The target is a lipocalin-like domain-containing protein from Flavobacterium.

Target sequence: MKHLLALALAFLCNFAFAQTDTQLRYTSSSRQFFMWNEKTQSYELKDNEEEHSLIDIREQVNKNSGYAVICMTDDGKTRLFHGNITGYTKSENGESTWSLRSKILKSRIVLNVEKKTLTYSYEANDERYMKIFVFKLEFPE

Starting minibinder sequence: SSVLEQILKYIEQNPDLKDEFTSYQVYAVSALDMVLDNKASEKIIEEVIEIIEKELFDFFQEVLELINQ

Predicted complex (target, then binder):
């Protein structure tokens, strides 16, 4: 009952938004997690997990707006990351970068189709260093 | 019903809150659409709904506190 109310409220408001969106979806079964190590002044691999993740990037009329969601299984529990798209760049080597913002979190997605990787990095609160997930993407070859 | 109506009216009258609520709605629909289209397990779908519902309640509670200042 309670879940249906929340779903109904979210559902009622969104039919018009879907009509102009470009939607990119990826799945991943393997990911690495990195954190900054201040003693070594380098990023250190903290986890290498074989767990499922879903990634959705929804671009509105221009690529500088839209929304991204990552749903991942972490030790048997669901985690969600999300943010509004605030910017987009594409490098000369073919990498796409989306800048994201949520309430207190700055984050970024970097997609490399040739390497089949998606890198999600985020700053927790006002800390100096980022936390980084690197997802190995599943593509049809 | 009147509490929910007060919350929604207050959001509509405050552009910052209206933008935040719109972003929440897009997030919620996008997350649900993603897990349903990928035929995620019932456990994952229920956990996504629970996360979204908790965040909605927290947002509405923040708005209610602003109304009652």
């Amino acid at each position: 009952m309670k879940h249906l109310l929340a779903l109904a409220l979210a559902f009622l408001c969104n039919f018009a938004f879907a009509q102009t969106d470009t939607q990119l979806r990826y799945t991943s079964s393997s990911r690495q997690f990195f954190m900054w190590n201040e003693k070594t002044q380098s990023y250190e691999l903290k986890d290498n997990e074989e767990e499922h993740s879903l990634i959705d990037i929804r671009e509105q009329v221009n690529k500088n707006s839209g929304y991204a969601v990552i749903c991942m299984t972490d030790d048997g529990k669901t985690r969600l990351f999300h943010g509004n798209i605030t910017g987009y760049t594409k490098s000369e080597n073919g990498e796409s970068t989306w800048s994201l913002r949520s309430k207190i979190l700055k984050s970024r997605i970097v997609l490399n189709v040739e390497k089949k990787t998606l890198t999600y990095s985020y700053e927790a609160n006002d800390e100096r260093y980022m936390k980084i997930f690197v997802f190995k993407l599943e593509f049809p070859e | 019903s009147s509490v929910l109506e007060q919350i929604l009216k207050y959001i509509e009258q405050n552009p910052d809150l209206k933008d935040e609520f719109t972003s929440y709605q897009v997030y919620a629909v996008s997350a649900l659409d993603m897990v349903l289209d990928n035929k995620a397990s019932e456990k994952i779908i229920e956990e996504v709904i629970e996360i979204i519902e908790k965040e909605l309640f927290d947002f509405f509670q923040e708005v209610l506190e602003l109304i009652n200042q």

All structures and binding effects described here are predicted by computation, not measured in a laboratory.

Round 1. How does the starting design respond to D33T and M34Y, both in its second helix?

Prediction: The pair is strongly disfavored by the calculation, and the starting design remains the incumbent, the best so far. The binder's Met34 lies against target Leu54, Ile55, Asp56, Val69 and Cys71. Tyrosine reaches instead toward target His52 and Thr73, hydrogen bonding to both, and the binder shifts. Thr33 cannot keep the aspartate's salt bridge to target Arg25. The bulky ring, the lost charge or both may be responsible.

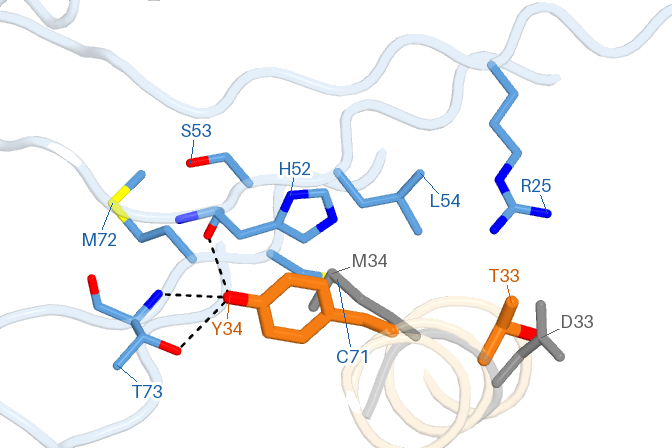
M34Y and D33T near target Arg25, His52, Leu54 and Thr73, with the old binder laid onto the new pose, old side chains gray, new ones orange and target residues blue. These views use one predicted model apiece and draw its polar contacts as dashes; the text counts only contacts that most of the models share.

Round 2. What follows from E20A in the second helix and I51L in the third?

Prediction: The calculation disfavors them, so neither is kept. Alanine gives up the salt bridge from binder Glu20 to target Lys103, while Leu51 meets target Thr78 and Leu80 just as isoleucine does. The missing charge pair is the more visible cost, but the mutations are not tested separately.

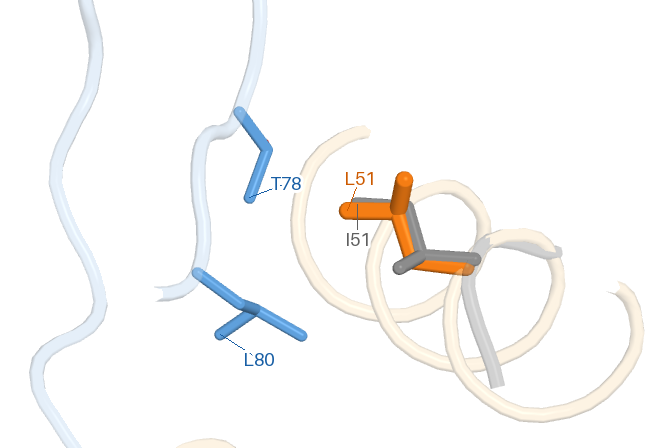
I51L beside target Thr78 and Leu80.

Round 3. How does M34L fare together with A40M, in the loop after the second helix?

Prediction: This combination is favored and becomes the incumbent. The binder's Leu34 keeps target Leu54, Ile55 and Asp56, trading Val69 and Cys71 for Arg25. Met40 reaches target His52 and Leu54, where alanine makes no lasting contact. Together they plausibly cover the greasy Leu54 side chain better, though neither can be credited alone.

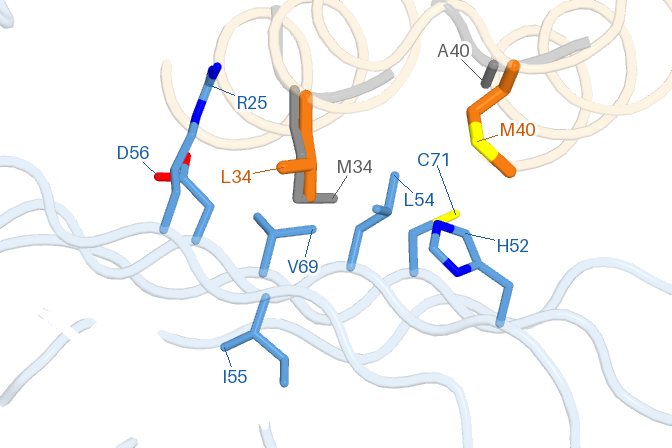
M34L and A40M among target Arg25, His52, Leu54, Ile55 and Asp56.

Round 4. What happens with L34I and, in the third helix, E55A?

Prediction: The incumbent stays, as the calculation disfavors this pair. The binder's Ile34, branched closer to the backbone than leucine, retains target Leu54 and Asp56 and picks up Val69, but leaves Arg25 and Ile55. Ala55 loses the glutamate's hydrogen bond to target His82. Either the altered shape or the missing bond could account for the decline.

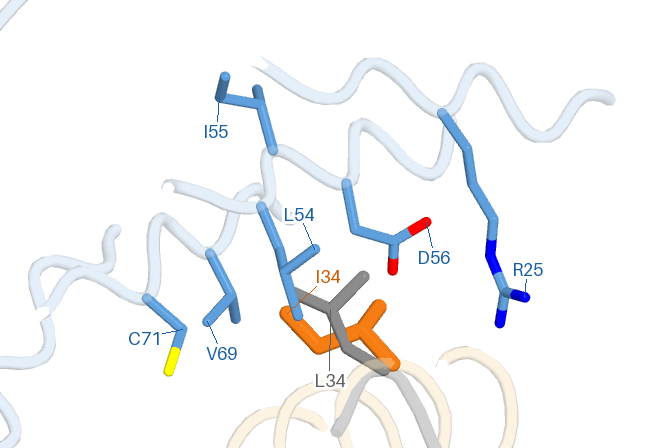
L34I with target Arg25, Leu54, Ile55, Asp56 and Val69.

Round 5. What is the effect of N38A alone, in the second helix?

Prediction: The calculation is essentially indifferent, and the mutation is not adopted. Both asparagine and alanine at binder position 38 rest against target Leu54, which suggests that the amide group contributes little there.

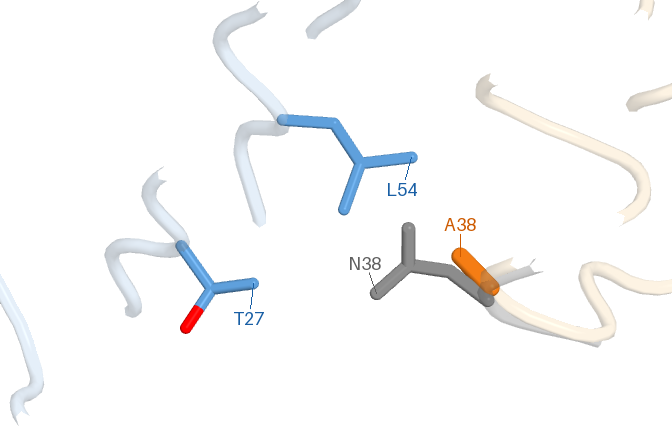
N38A next to target Thr27 and Leu54.

Round 6. How does the design take L56R, in its third helix?

Prediction: It is heavily disfavored and is discarded. The binder's Leu56 has no consistent target contact at this stage, yet with arginine no reliable binding arrangement emerges, so contacts cannot explain the result. A long, charged side chain may disturb the binder's own packing or sit poorly near the target's hydrophobic N-terminal helix.

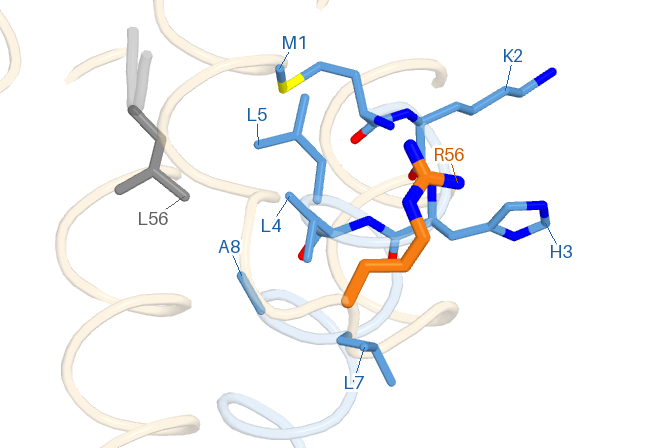
L56R laid onto the earlier design's pose, near target Met1, His3, Leu4, Leu5 and Leu7.

Round 7. Where do V29I and D37E, both in the second helix, leave the design?

Prediction: They are disfavored relative to the incumbent, which stands. The binder's Val29 touches target Leu12, a contact isoleucine does not hold. Glu37 preserves the salt bridge to target Arg25 but not the close packing that aspartate has with it. Each mutation adds only one carbon, so the fit at one or both sites may be sensitive to size.

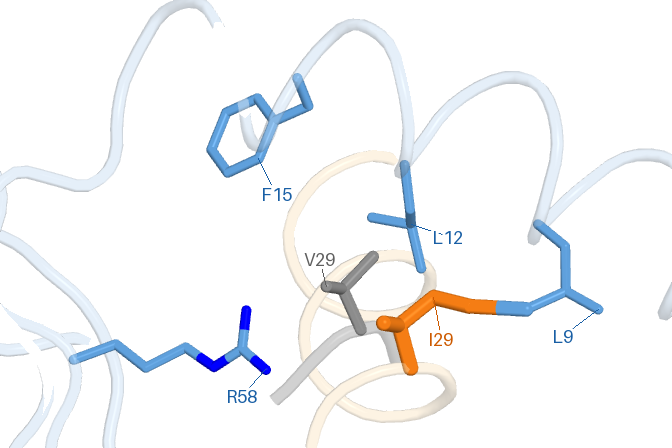
V29I near target Leu9, Leu12, Phe15 and Arg58.

Round 8. What comes of L34F with V48A in the third helix?

Prediction: The calculation disfavors this variant by a wide margin, and it is dropped. Like the earlier tyrosine, binder Phe34 moves toward target His52, Met72 and Thr73 and away from Ile55 and Asp56. Ala48 only grazes target Leu80, on which valine rests, and the binder's bridge from Glu20 to target Lys103 disappears. The two aromatic variants suggest that a ring is too bulky at position 34, although each carries a second mutation.

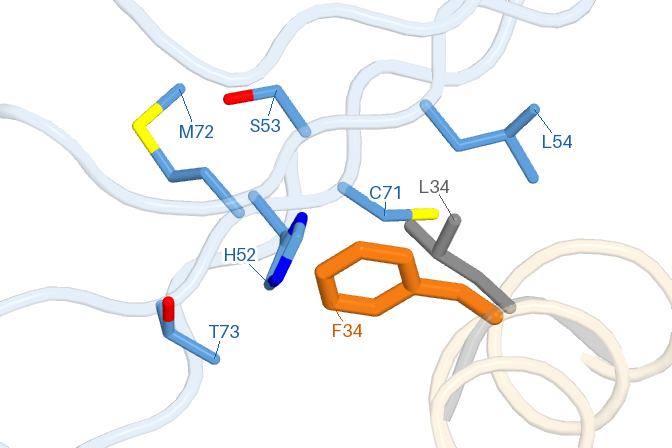
L34F by target His52, Leu54, Cys71, Met72 and Thr73, with the old binder laid onto the new pose.

Round 9. How do L36I in the second helix and I49K in the third compare with the incumbent?

Prediction: Favored by the calculation, they are both carried forward. Neither binder position holds a stable target contact in this comparison, before or after, so the contacts offer no explanation. Lysine may suit an exposed helix surface better than isoleucine, but that is conjecture, and L36I could matter as well.

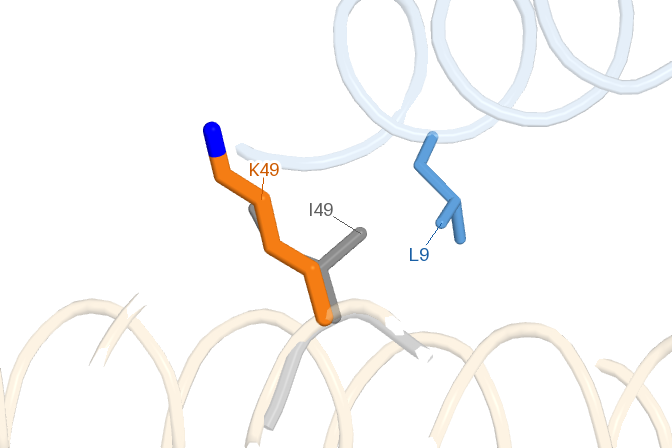
I49K with target Leu9.

Round 10. What do the neighboring second-helix mutations Q25R and V26P do?

Prediction: They are neither favored nor disfavored, and the incumbent is retained. The binder's Arg25 lies along target Leu12, which glutamine only brushes, and Pro26 takes over valine's contact with target Tyr67. Elsewhere, binder Tyr27 gains a hydrogen bond to target His82, while the polar links to target Lys103 and Asn84 lapse. Gains and losses may simply cancel.

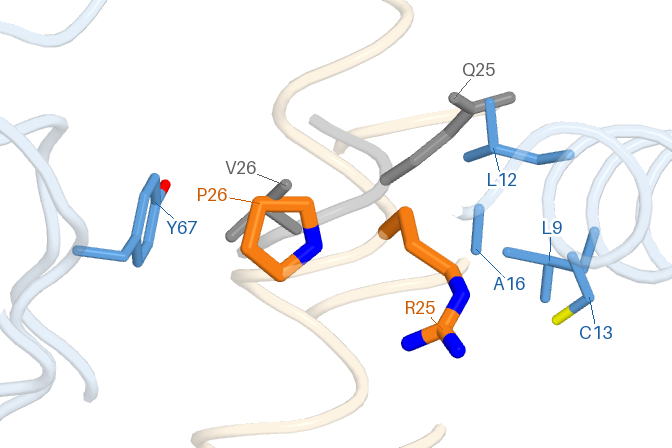
Q25R and V26P near target Leu9, Leu12, Cys13 and Tyr67.

Round 11. What is the outcome of Y27I and D33Q, also in the second helix?

Prediction: The calculation sees little difference, so they are set aside. The binder's Ile27 keeps target Tyr67 and His82 but not Leu80. Binder Asp33, which in the incumbent pairs with target Arg58, becomes a glutamine that hydrogen bonds to the same arginine. Neither the ring nor the charge appears essential in this setting.

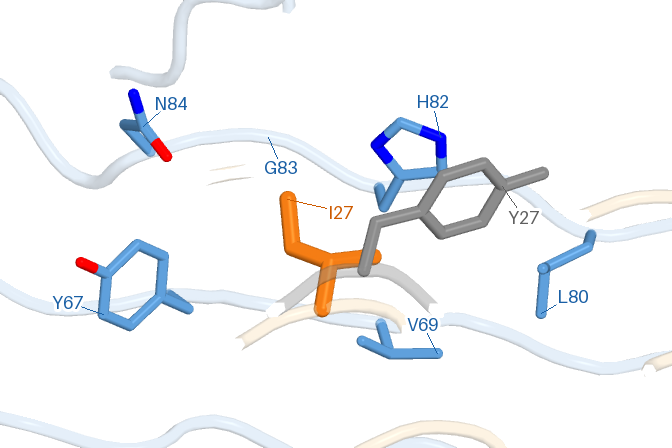
Y27I among target Tyr67, Val69, Leu80 and His82.

Round 12. How does Q25M fare by itself?

Prediction: Methionine is disfavored here and is not kept. The binder's Met25 settles against target Ala8 and Leu12, and further contacts form with the target's N-terminus, but the binder loses others to target Leu9, Cys13 and Ile55. The added hydrophobic contact seems to rearrange the interface without improving it.

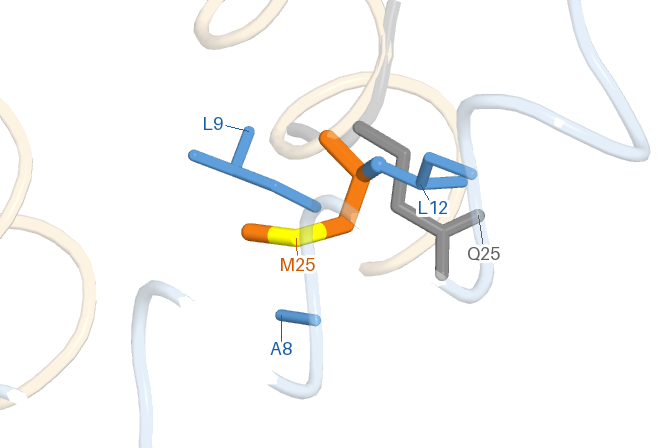
Q25M beside target Ala8, Leu9 and Leu12.

Round 13. What does L4W, in the first helix, change?

Prediction: It is about level with the incumbent, which holds its place. Tryptophan reaches target Leu4 and Leu7, whereas the binder's original leucine has no regular partner. Meanwhile, binder Leu56 and Phe60 lose target Leu9 and Leu5, respectively, so one hydrophobic contact may merely replace another.

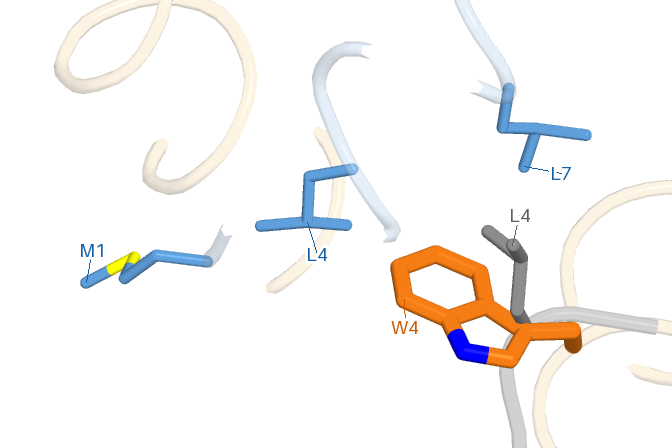
L4W near target Met1, Leu4 and Leu7.

Round 14. How is S30I, midway along the second helix, received?

Prediction: The calculation favors it, making this the new incumbent. The binder's Ser30 touches and hydrogen bonds to target Arg58. Isoleucine gives up that bond but packs against target Asp56, Arg58, Tyr67 and Val69, probably filling a partly nonpolar space that serine leaves open. Binder Tyr27 also leaves target Leu80 and forms hydrogen bonds with Asn84. As the only mutation, S30I can take the credit.

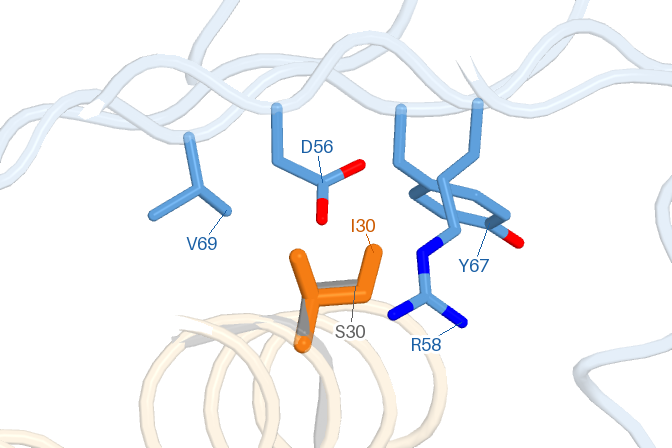
S30I among target Asp56, Arg58, Tyr67 and Val69.

Round 15. With Ile30 in place, what do L4I and Y27I bring?

Prediction: The calculation leans neither way, and the incumbent is unchanged. The binder's Ile27 forfeits the hydrogen bonds to target Asn84, but stays on Tyr67 and His82 and adds Val69. Binder Ile4 touches target Leu4, and the salt bridge from binder Asp33 to target Arg58 goes. As in round 11, nonpolar packing at position 27 appears sufficient.

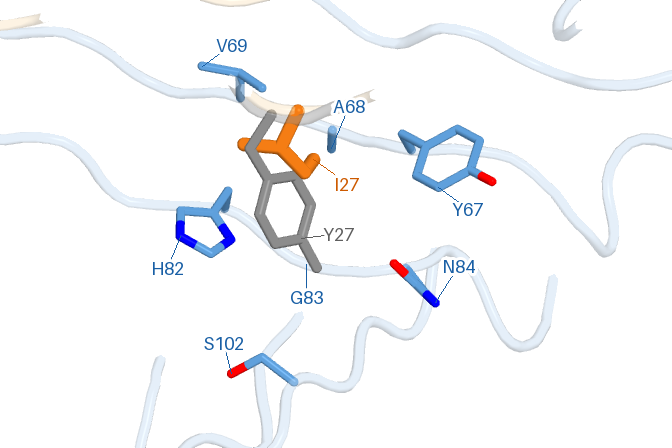
Y27I with target Tyr67, Val69, His82, Gly83 and Asn84.

Round 16. What results from K49R and E50M in the third helix?

Prediction: No clear preference emerges, so neither is adopted. In the incumbent, binder Lys49 now lies against target His3 and Leu7, and Glu50 skims His3. Neither replacement keeps a dependable contact, suggesting that these interactions count for little.

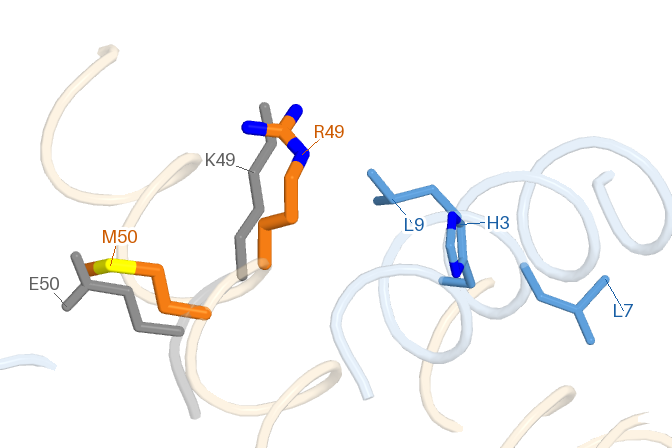
K49R and E50M near target His3, Leu7 and Leu9.

The best design overall is the round 14 incumbent, carrying S30I, M34L, L36I, A40M and I49K. The calculation strongly favors it over the start and models its interface with confidence.

Final sequence: SSVLEQILKYIEQNPDLKDEFTSYQVYAVIALDLVIDNKMSEKIIEEVKEIIEKELFDFFQEVLELINQ

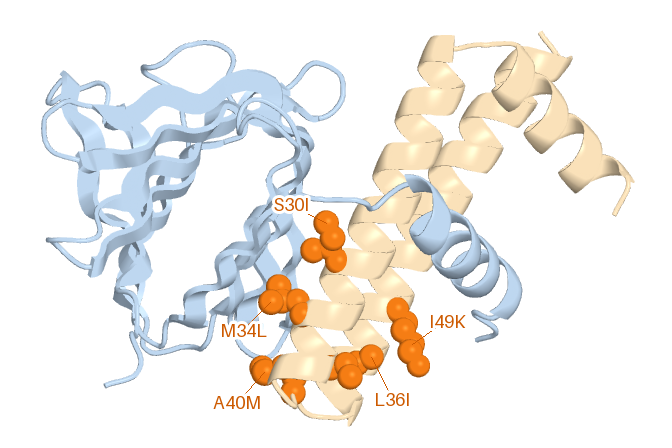
The whole final complex, with the target pale blue, the binder pale orange and side chains that differ from the start as orange spheres.

For this target, the predictions favor a second helix that lays medium-sized hydrophobic side chains on the target's strands. The clearest case is binder Ile30, against target Asp56, Arg58, Tyr67 and Val69. Leu34 and Met40 are favored as a pair around target Leu54, and position 27 accepts tyrosine or isoleucine against target Tyr67 and His82.

Around this core, the preferred design pairs binder Asp37 with target Arg25, Asp33 with Arg58, and Glu20 and Glu62 with Lys103, though glutamine seems tolerable at position 33. From the third helix, Glu47 hydrogen bonds to target Thr78, Glu55 does so to His82, and Ile51 covers Thr78 and Leu80.

The predictions argue against arginine at binder position 56 and methionine at 25. From paired mutations, they also caution against aromatic rings at 34, larger side chains at 29 and 37, and alanine at 20, 48 or 55. Extra contact with the target's N-terminal helix brings no dependable gain in predicted binding.